The starting design is an 88-residue minibinder that sits against its target mainly through its first and third helices and the loop leading into the third. The target is an unannotated protein from Actinomycetes, or possibly one domain of it. Every structure and binding effect described here is computed, and none is measured.

Target sequence: MLDATGVDGVDAHESDAAYLRKGSPPPFDTSTTSGRIFARLPENGFSPVSVATVLTDGDLIPVAGGIRVVHTPGHTPGHVSLLHEPSGVLITGDSIFNIASRRTWPLAAFCTSYAQSKATAHLLADLEFGVAAFTHGPEIRDHARERIRDFLRKKSLSE

Starting design: VSYFVRMLRRFFRALLRLAGLDPDPPDGPPSPSDLVERLIEAIIALNPDMDREDARAWLRYIARQLGKSSADDSDDARLYREILRALA

Folding the sequences together gives this model.
């Protein structure tokens, strides 16, 4: 959030920077029914956000002993998940929700590419972590890696 | 109200239209179980690779999030509470 406090802006992947600066979301995914519906609705956007640091896949953000950027596009073109390697905490972002005691995909209406979002979430299966944190829903502190891998395996079999 | 909550509210209104519940249904409100069933079916219609338990989880989540952002005595807040009770 950029406000009168003089904050320098946010860190963002290069593929999201222009959208954040404009205050406009990326396009809806018109390959999906909900994306086609929402693409026809008026879009109000959000307050423009300054981008202080442009991130790319594999970058190490130099806070808290290092946070690894993992590019997981689909929700937005520059969507990232974050891995705090010293503590083994993975922050999935919007790639996987943990709601009502279930891991689930994001809603297609909220993705610029729903198929890409699902596909790139599989990158998380290769990461080492003991805790999974989510933008939406409570953390998983026990068997986190196994539970994320089980979700991804289940979704691969049913797709 | 945050951008995410605004998007959830727009999504929920689309669910109501698909369920035949927005504007007010001509025959009055459905039973609580019929309401939830119609809304789950609407979620699946908009996300066809989503199984029913995933759709149920999303409906519960949406109702919780929108309930937190609504005035306690509004018609919308009452609807969200009814949905949550029916999902229990």
């Amino acid at each position: 959030m950029l406000d009168a406090t003089g904050v320098d802006g946010v860190d963002a992947h290069e593929s999201d920077a222009a959208y954040l600066r404009k205050g406009s979301p990326p396009p809806f995914d018109t390959s999906t029914t909900s994306g086609r519906i929402f693409a026809r609705l008026p879009e109000n956007g959000f307050s423009p956000v300054s981008v202080a640091t442009v991130l790319t896949d594999g970058d190490l953000i130099p806070v808290a002993g290092g946070i690894r950027v993992v590019h997981t596009p689909g929700h937005t073109p520059g969507h990232v998940s974050l891995l705090h390697e010293p503590s083994g905490v993975l922050i999935t972002g919007d790639s996987i929700f943990n709601i009502a005691s279930r891991r689930t995909w994001p809603l297609a209406a909220f993705c610029t590419s729903y198929a890409q979002s699902k596909a790139t979430a599989h990158l998380l299966a290769d990461l080492e972590f003991g805790v999974a944190a989510f933008t939406h829903g409570p953390e998983i502190r026990d068997h986190a890696r196994e539970r994320i891998r089980d979700f991804l395996r289940k979704k691969s079999l049913s797709e | 109200v945050s951008y995410f909550v605004r998007m959830l509210r727009r999504f929920f209104r689309a669910l109501l239209r698909l369920a035949g519940l927005d504007p007010d249904p001509p025959d009055g409100p459905p039973s609580p179980s019929d309401l939830v069933e119609r809304l789950i079916e609407a979620i699946i219609a908009l996300n066809p690779d989503m199984d029913r338990e995933d759709a149920r989880a999303w409906l519960r989540y949406i109702a919780r999030q929108l309930g937190k952002s609504s005035a306690d005595d509004s018609d919308d807040a009452r609807l969200y509470r009814e949905i949550l009770r029916a999902l229990a």

On binder helix 1, M7 and F11 lie against the target's F38 and F110, while Y3 and R10 reach its E43. On helix 3, W58 rests among target F97, I99, P106 and L107, and Y61 hydrogen-bonds to target H136. The binder's D49, D51 and D54 pair with a basic patch formed by target R102, K118 and K155.

The first mutant, F11V with A57V and Y61F, comes out behind the starting design in the prediction. V11 keeps target F38 but no longer reaches L107, A109 or F110, and F61 cannot hydrogen-bond to target H136. These losses probably outweigh the closer fit of V57 against target I99, A100 and R102.

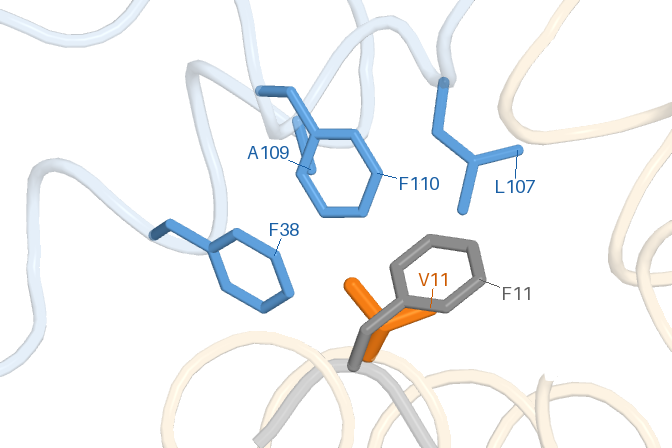
F11V, with the old side chain in gray, the new one in orange, and target F38, L107, A109 and F110 in blue. Only one of the repeated predictions is pictured each time, with dashes for its possible hydrogen bonds; the discussion ignores those that don't recur across predictions.

With M7Q, R10A and F11Y, predicted affinity is about unchanged, and the starting design stays. Y11 covers the same hydrophobic patch as the phenylalanine. Q7 loses target F28 and F38, and A10 gives up the salt bridge to target E43. The contacts do not explain why this costs so little.

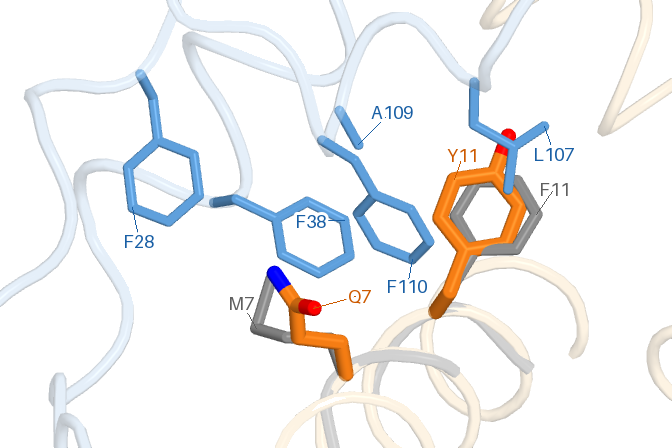
F11Y and M7Q beside target F28, F38, L107 and F110.

R10Q, F11K and E53Q together underperform badly in silico. Q10 loses the bonds to target P42 and E43, while Q53 still touches target R102. K11 places a charge against target F38, A109 and F110, where shedding its water is likely to be costly.

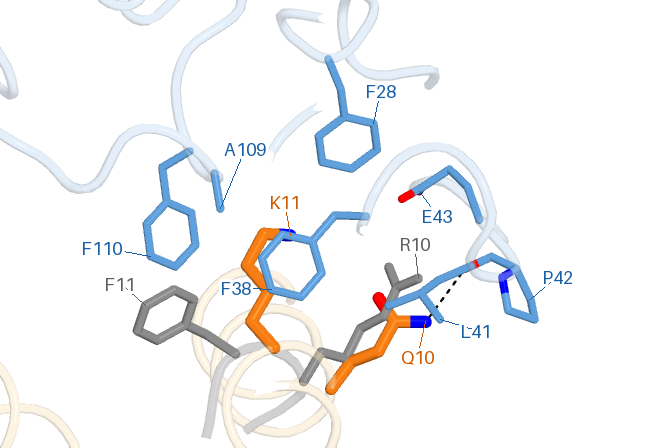
F11K and R10Q with target F38, E43, A109 and F110.

Combining Y3R, F11Y and E53R leaves the prediction roughly level, and the mutant is not kept. R3 loses the hydrogen bond to target E43, and R53 brings a like charge near target R102. Both seem tolerable here, with Y11 again preserving the aromatic contacts.

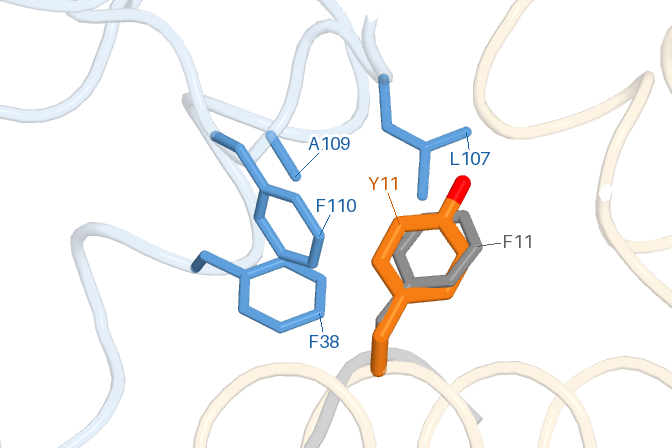
F11Y among target F38, L107, A109 and F110.

For M7Q, F11Y and A14L, predicted affinity rises, making this the best design so far and the base for what follows. On helix 1, A14 only grazed target F38, whereas L14 lies against both I37 and F38. Binder M50 also settles onto target W105 and L107. The earlier mutant with M7Q and F11Y was level, so the gain plausibly comes from adding leucine, retaining R10, or both.

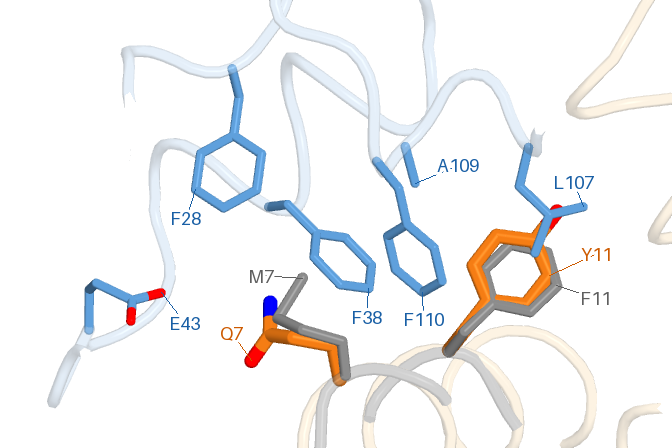
F11Y and M7Q with target F28, F38, E43 and F110.

R10P, V36A and Y61F come out behind this new design in the prediction. P10 keeps target F38 but loses L41, P42 and E43, and proline may also strain helix 1. F61 drops the hydrogen bond to target H136, while binder position 36 has no lasting target contact.

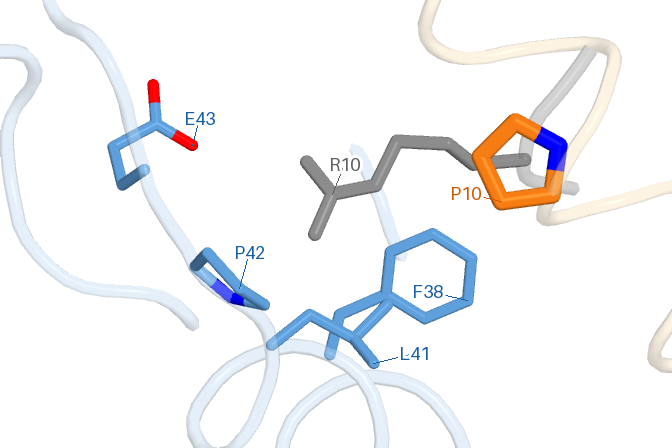
R10P near target F38, L41, P42 and E43.

With N47L, M50H and Y61H, predicted affinity falls sharply. The binder cannot be placed reliably, so only the old contacts offer clues. Leucine lacks the amide that probably links N47 to the backbone of target A108, and histidine may be too polar for target W105 and L107.

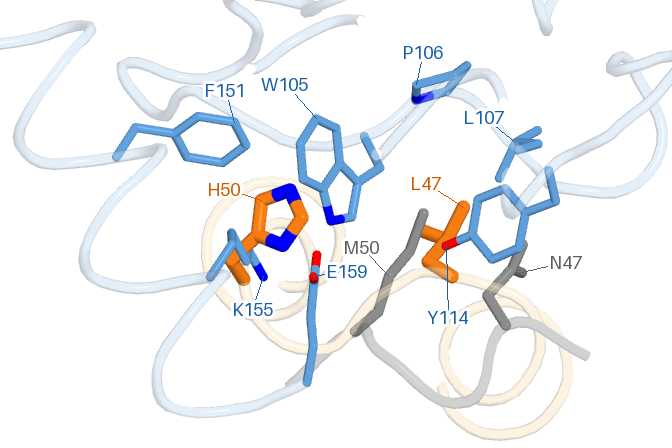
N47L and M50H overlaid on the earlier design's pose, near target W105, P106 and L107.

The mutant carrying Y3W, L8H and D49A underperforms by a wide margin in silico. W3 keeps the hydrogen bond to target E43, but H8 sets a polar ring against target F110, and A49 loses the salt bridge to target K118. Binder F4 and M50 also lose hydrophobic contacts, so the damage may be spread across helix 1 and the loop.

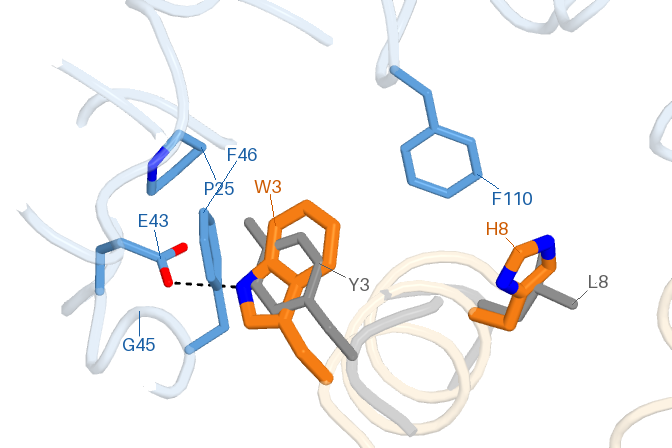
Y3W and L8H with target P25, E43, F46 and F110.

After F4H, E53I and D54N, predicted affinity falls. H4 leaves target F110, while I53 stays against target R102. N54 trades salt bridges with target R102 and K155 for hydrogen bonds to R103 and T104, perhaps a poor exchange beside such a positive surface.

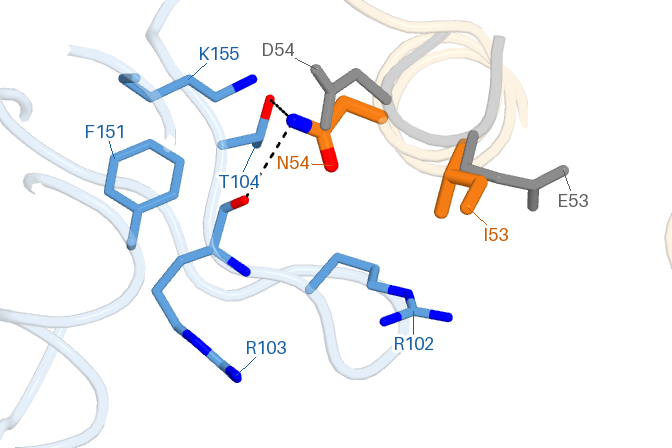
D54N and E53I beside target R102, R103, T104 and K155.

P29G, M50Y and Y61F roughly tie with the best design so far in the prediction and are set aside. In the loop, Y50 hydrogen-bonds to the target backbone from W105 to L107, possibly offsetting the bond to target H136 that F61 cannot make. Binder position 29 stays out of regular contact.

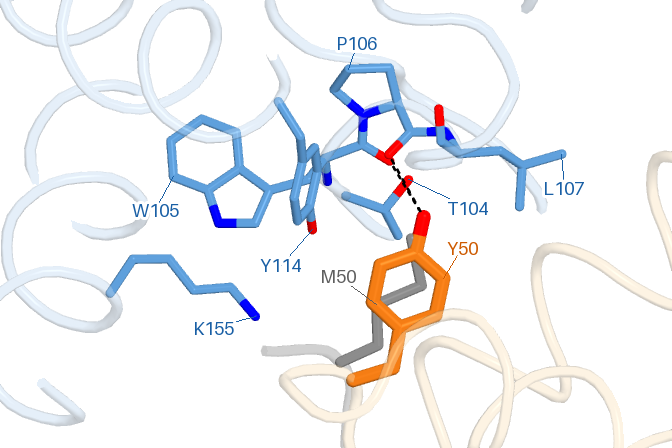
M50Y alongside target W105, P106, L107 and Y114.

Y11K, D49F and Y61W come out far behind in the prediction, with no dependable binding geometry. Lysine again replaces the ring facing target F38 and F110, a likely liability. Removing the acid near target K118 and adding bulk near H136 could also contribute.

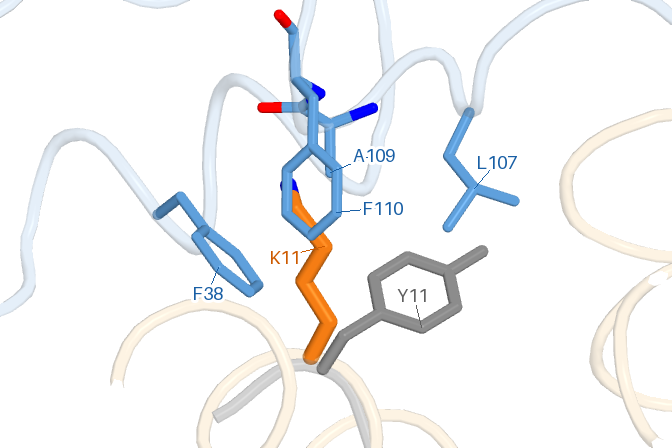
Y11K superimposed on the earlier design's pose, with target F38, L107, A109 and F110.

The combination of M50F, R60I and S70T outperforms in silico and becomes the best design so far. F50 meets target W105 and L107 as methionine did, but with a rigid aromatic face. On helix 3, I60 rests on target A100, which arginine hardly reached. T70 has no persistent target contact, so the two hydrophobic mutations are the likelier contributors, though neither is tested alone.

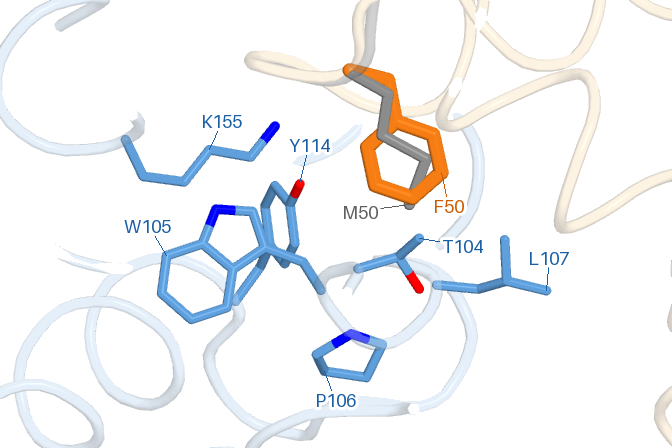
M50F alongside target W105, P106, L107 and Y114.

Predicted affinity with F4K, L46I and Y61F holds about steady, and none is carried forward. K4 leaves target F110 and H136, I46 keeps target S34 but not T33, and F61 retains its packing without the hydrogen bond. The lost contacts appear dispensable here, although a new hydrogen bond from binder D54 to target T104 may compensate.

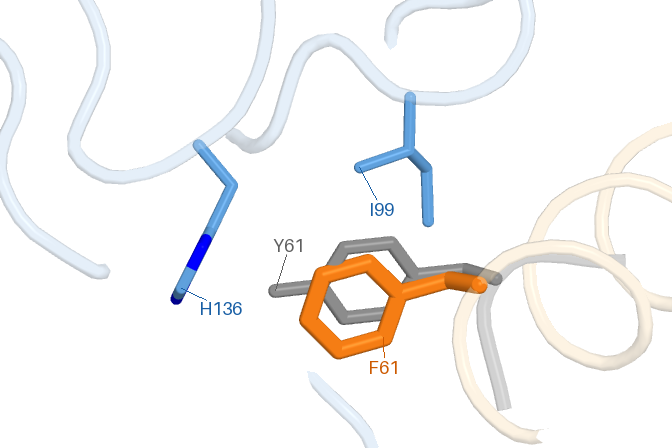
Y61F next to target I99 and H136.

When P48A, D54G and A57L are introduced, predicted affinity falls steeply. A48 loses target Y114, G54 loses the salt bridges to target R102 and K155, and L57 shifts from target I99 to A100, which binder I60 no longer touches. Removing a proline and adding a glycine may also loosen the entry into helix 3.

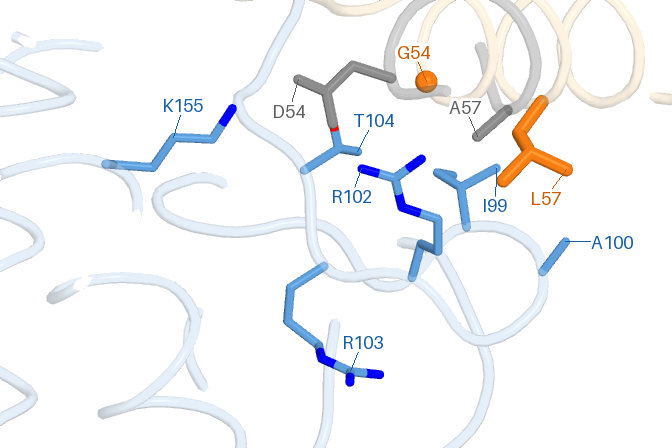
A57L and D54G with target I99, A100, R102 and K155.

Y3K, Y11W and N47Y underperform heavily in silico. K3 loses the bond to target E43, and Y47 hydrogen-bonds to target S34 instead of the A108 backbone. W11 keeps target F38 and L107 but misses A109 and F110, suggesting that the larger ring fits this patch less well.

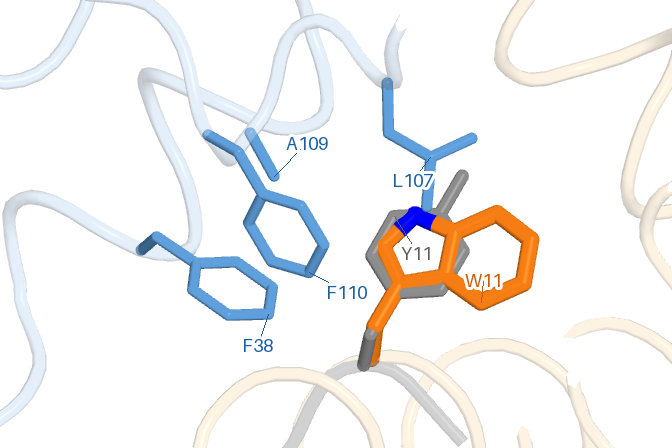
Y11W among target F38, L107, A109 and F110.

L14I, D49K and F50W make little difference to the prediction, so the best design so far stands. I14 preserves the contacts with target I37 and F38. K49 forfeits the salt bridge to target K118, while W50 adds target P106 and a hydrogen bond to Y114. These effects may cancel, or the acid at binder position 49 may matter little.

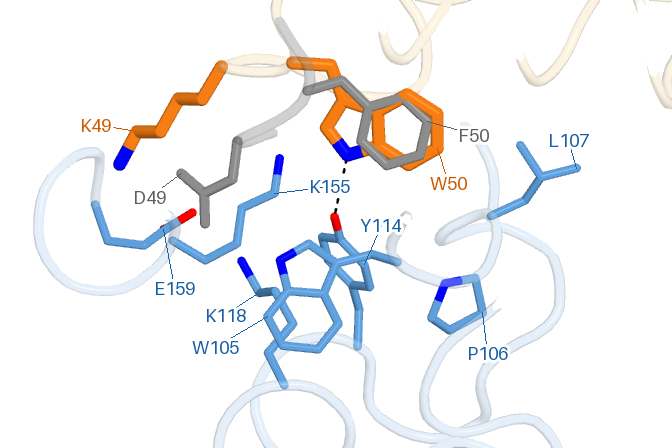
F50W and D49K near target W105, Y114, K118 and E159.

Q7L, R10A and Q65E run about even in silico and are not adopted. L7 gains target F38, perhaps making up for binder positions 3 and 10 both losing target E43. E65 makes no regular contact with the target.

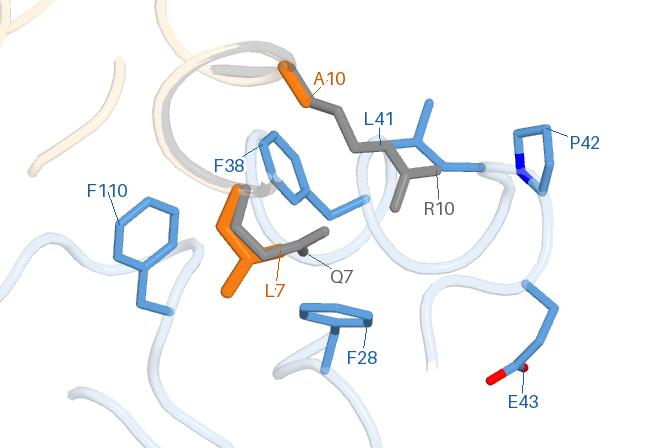
R10A and Q7L with target F38, L41, E43 and F110.

With Y3L, F4L and R10Y, the design comes out far behind in the prediction. L3 loses its hold on the target, L4 loses target F110, and Y10 keeps only target F38. Binder R6 also loses its bond to target G45. Each mutated position has tolerated a change elsewhere, so weakening them together may be the problem.

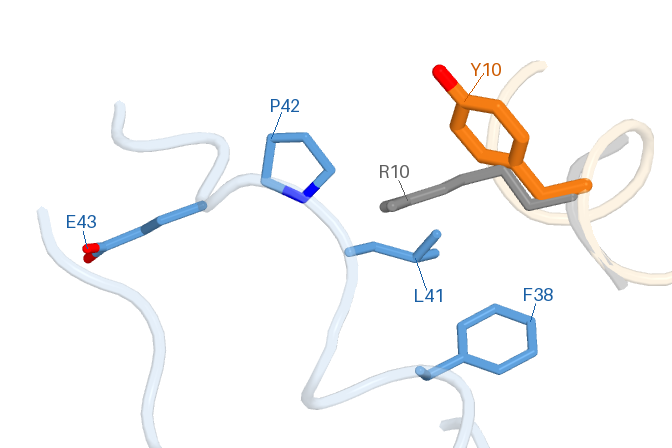
R10Y near target F38, L41, P42 and E43.

The best design overall carries M7Q, F11Y, A14L, M50F, R60I and S70T. Its predicted affinity is far above that of the start, and its interface is modelled with confidence.

Final design: VSYFVRQLRRYFRLLLRLAGLDPDPPDGPPSPSDLVERLIEAIIALNPDFDREDARAWLIYIARQLGKSTADDSDDARLYREILRALA

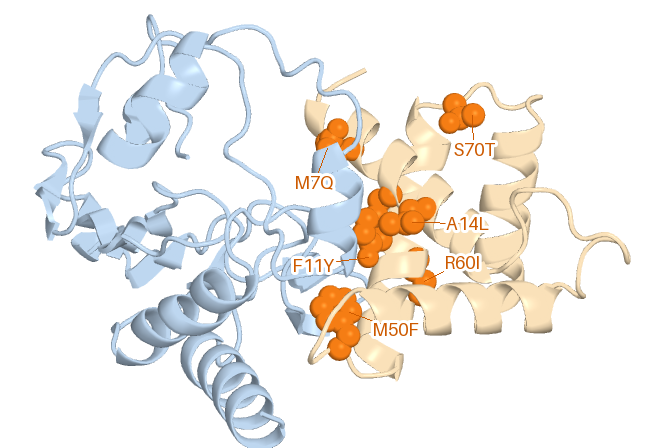
The whole final complex, with the target in pale blue, the binder in pale orange and the side chains that differ from the start as orange spheres.

Against this target, the predictions favor broad hydrophobic coverage bordered by polar contacts. On binder helix 1, that means phenylalanine or tyrosine at 11 for target F38, L107, A109 and F110, and leucine or isoleucine at 14 for target I37 and F38. In the loop, they favor N47, P48 and a large hydrophobic ring at 50 against target W105 and L107. On helix 3, they favor an acid at 54 for target R102 and K155, isoleucine at 60 for target A100, and tyrosine or phenylalanine at 61. Binder W58 is central to the modelled interface but is never varied.

Binder positions 3, 4, 7, 10, 49 and 53 allow some variation, though losing the contacts at 3, 4 and 10 together looks costly. The predictions disfavor mutants with lysine, valine or tryptophan at 11, proline at 10, histidine at 8 or 50, a bulky replacement for N47, or no charge at 54. Because the mutations always come in groups, each of these preferences remains an inference.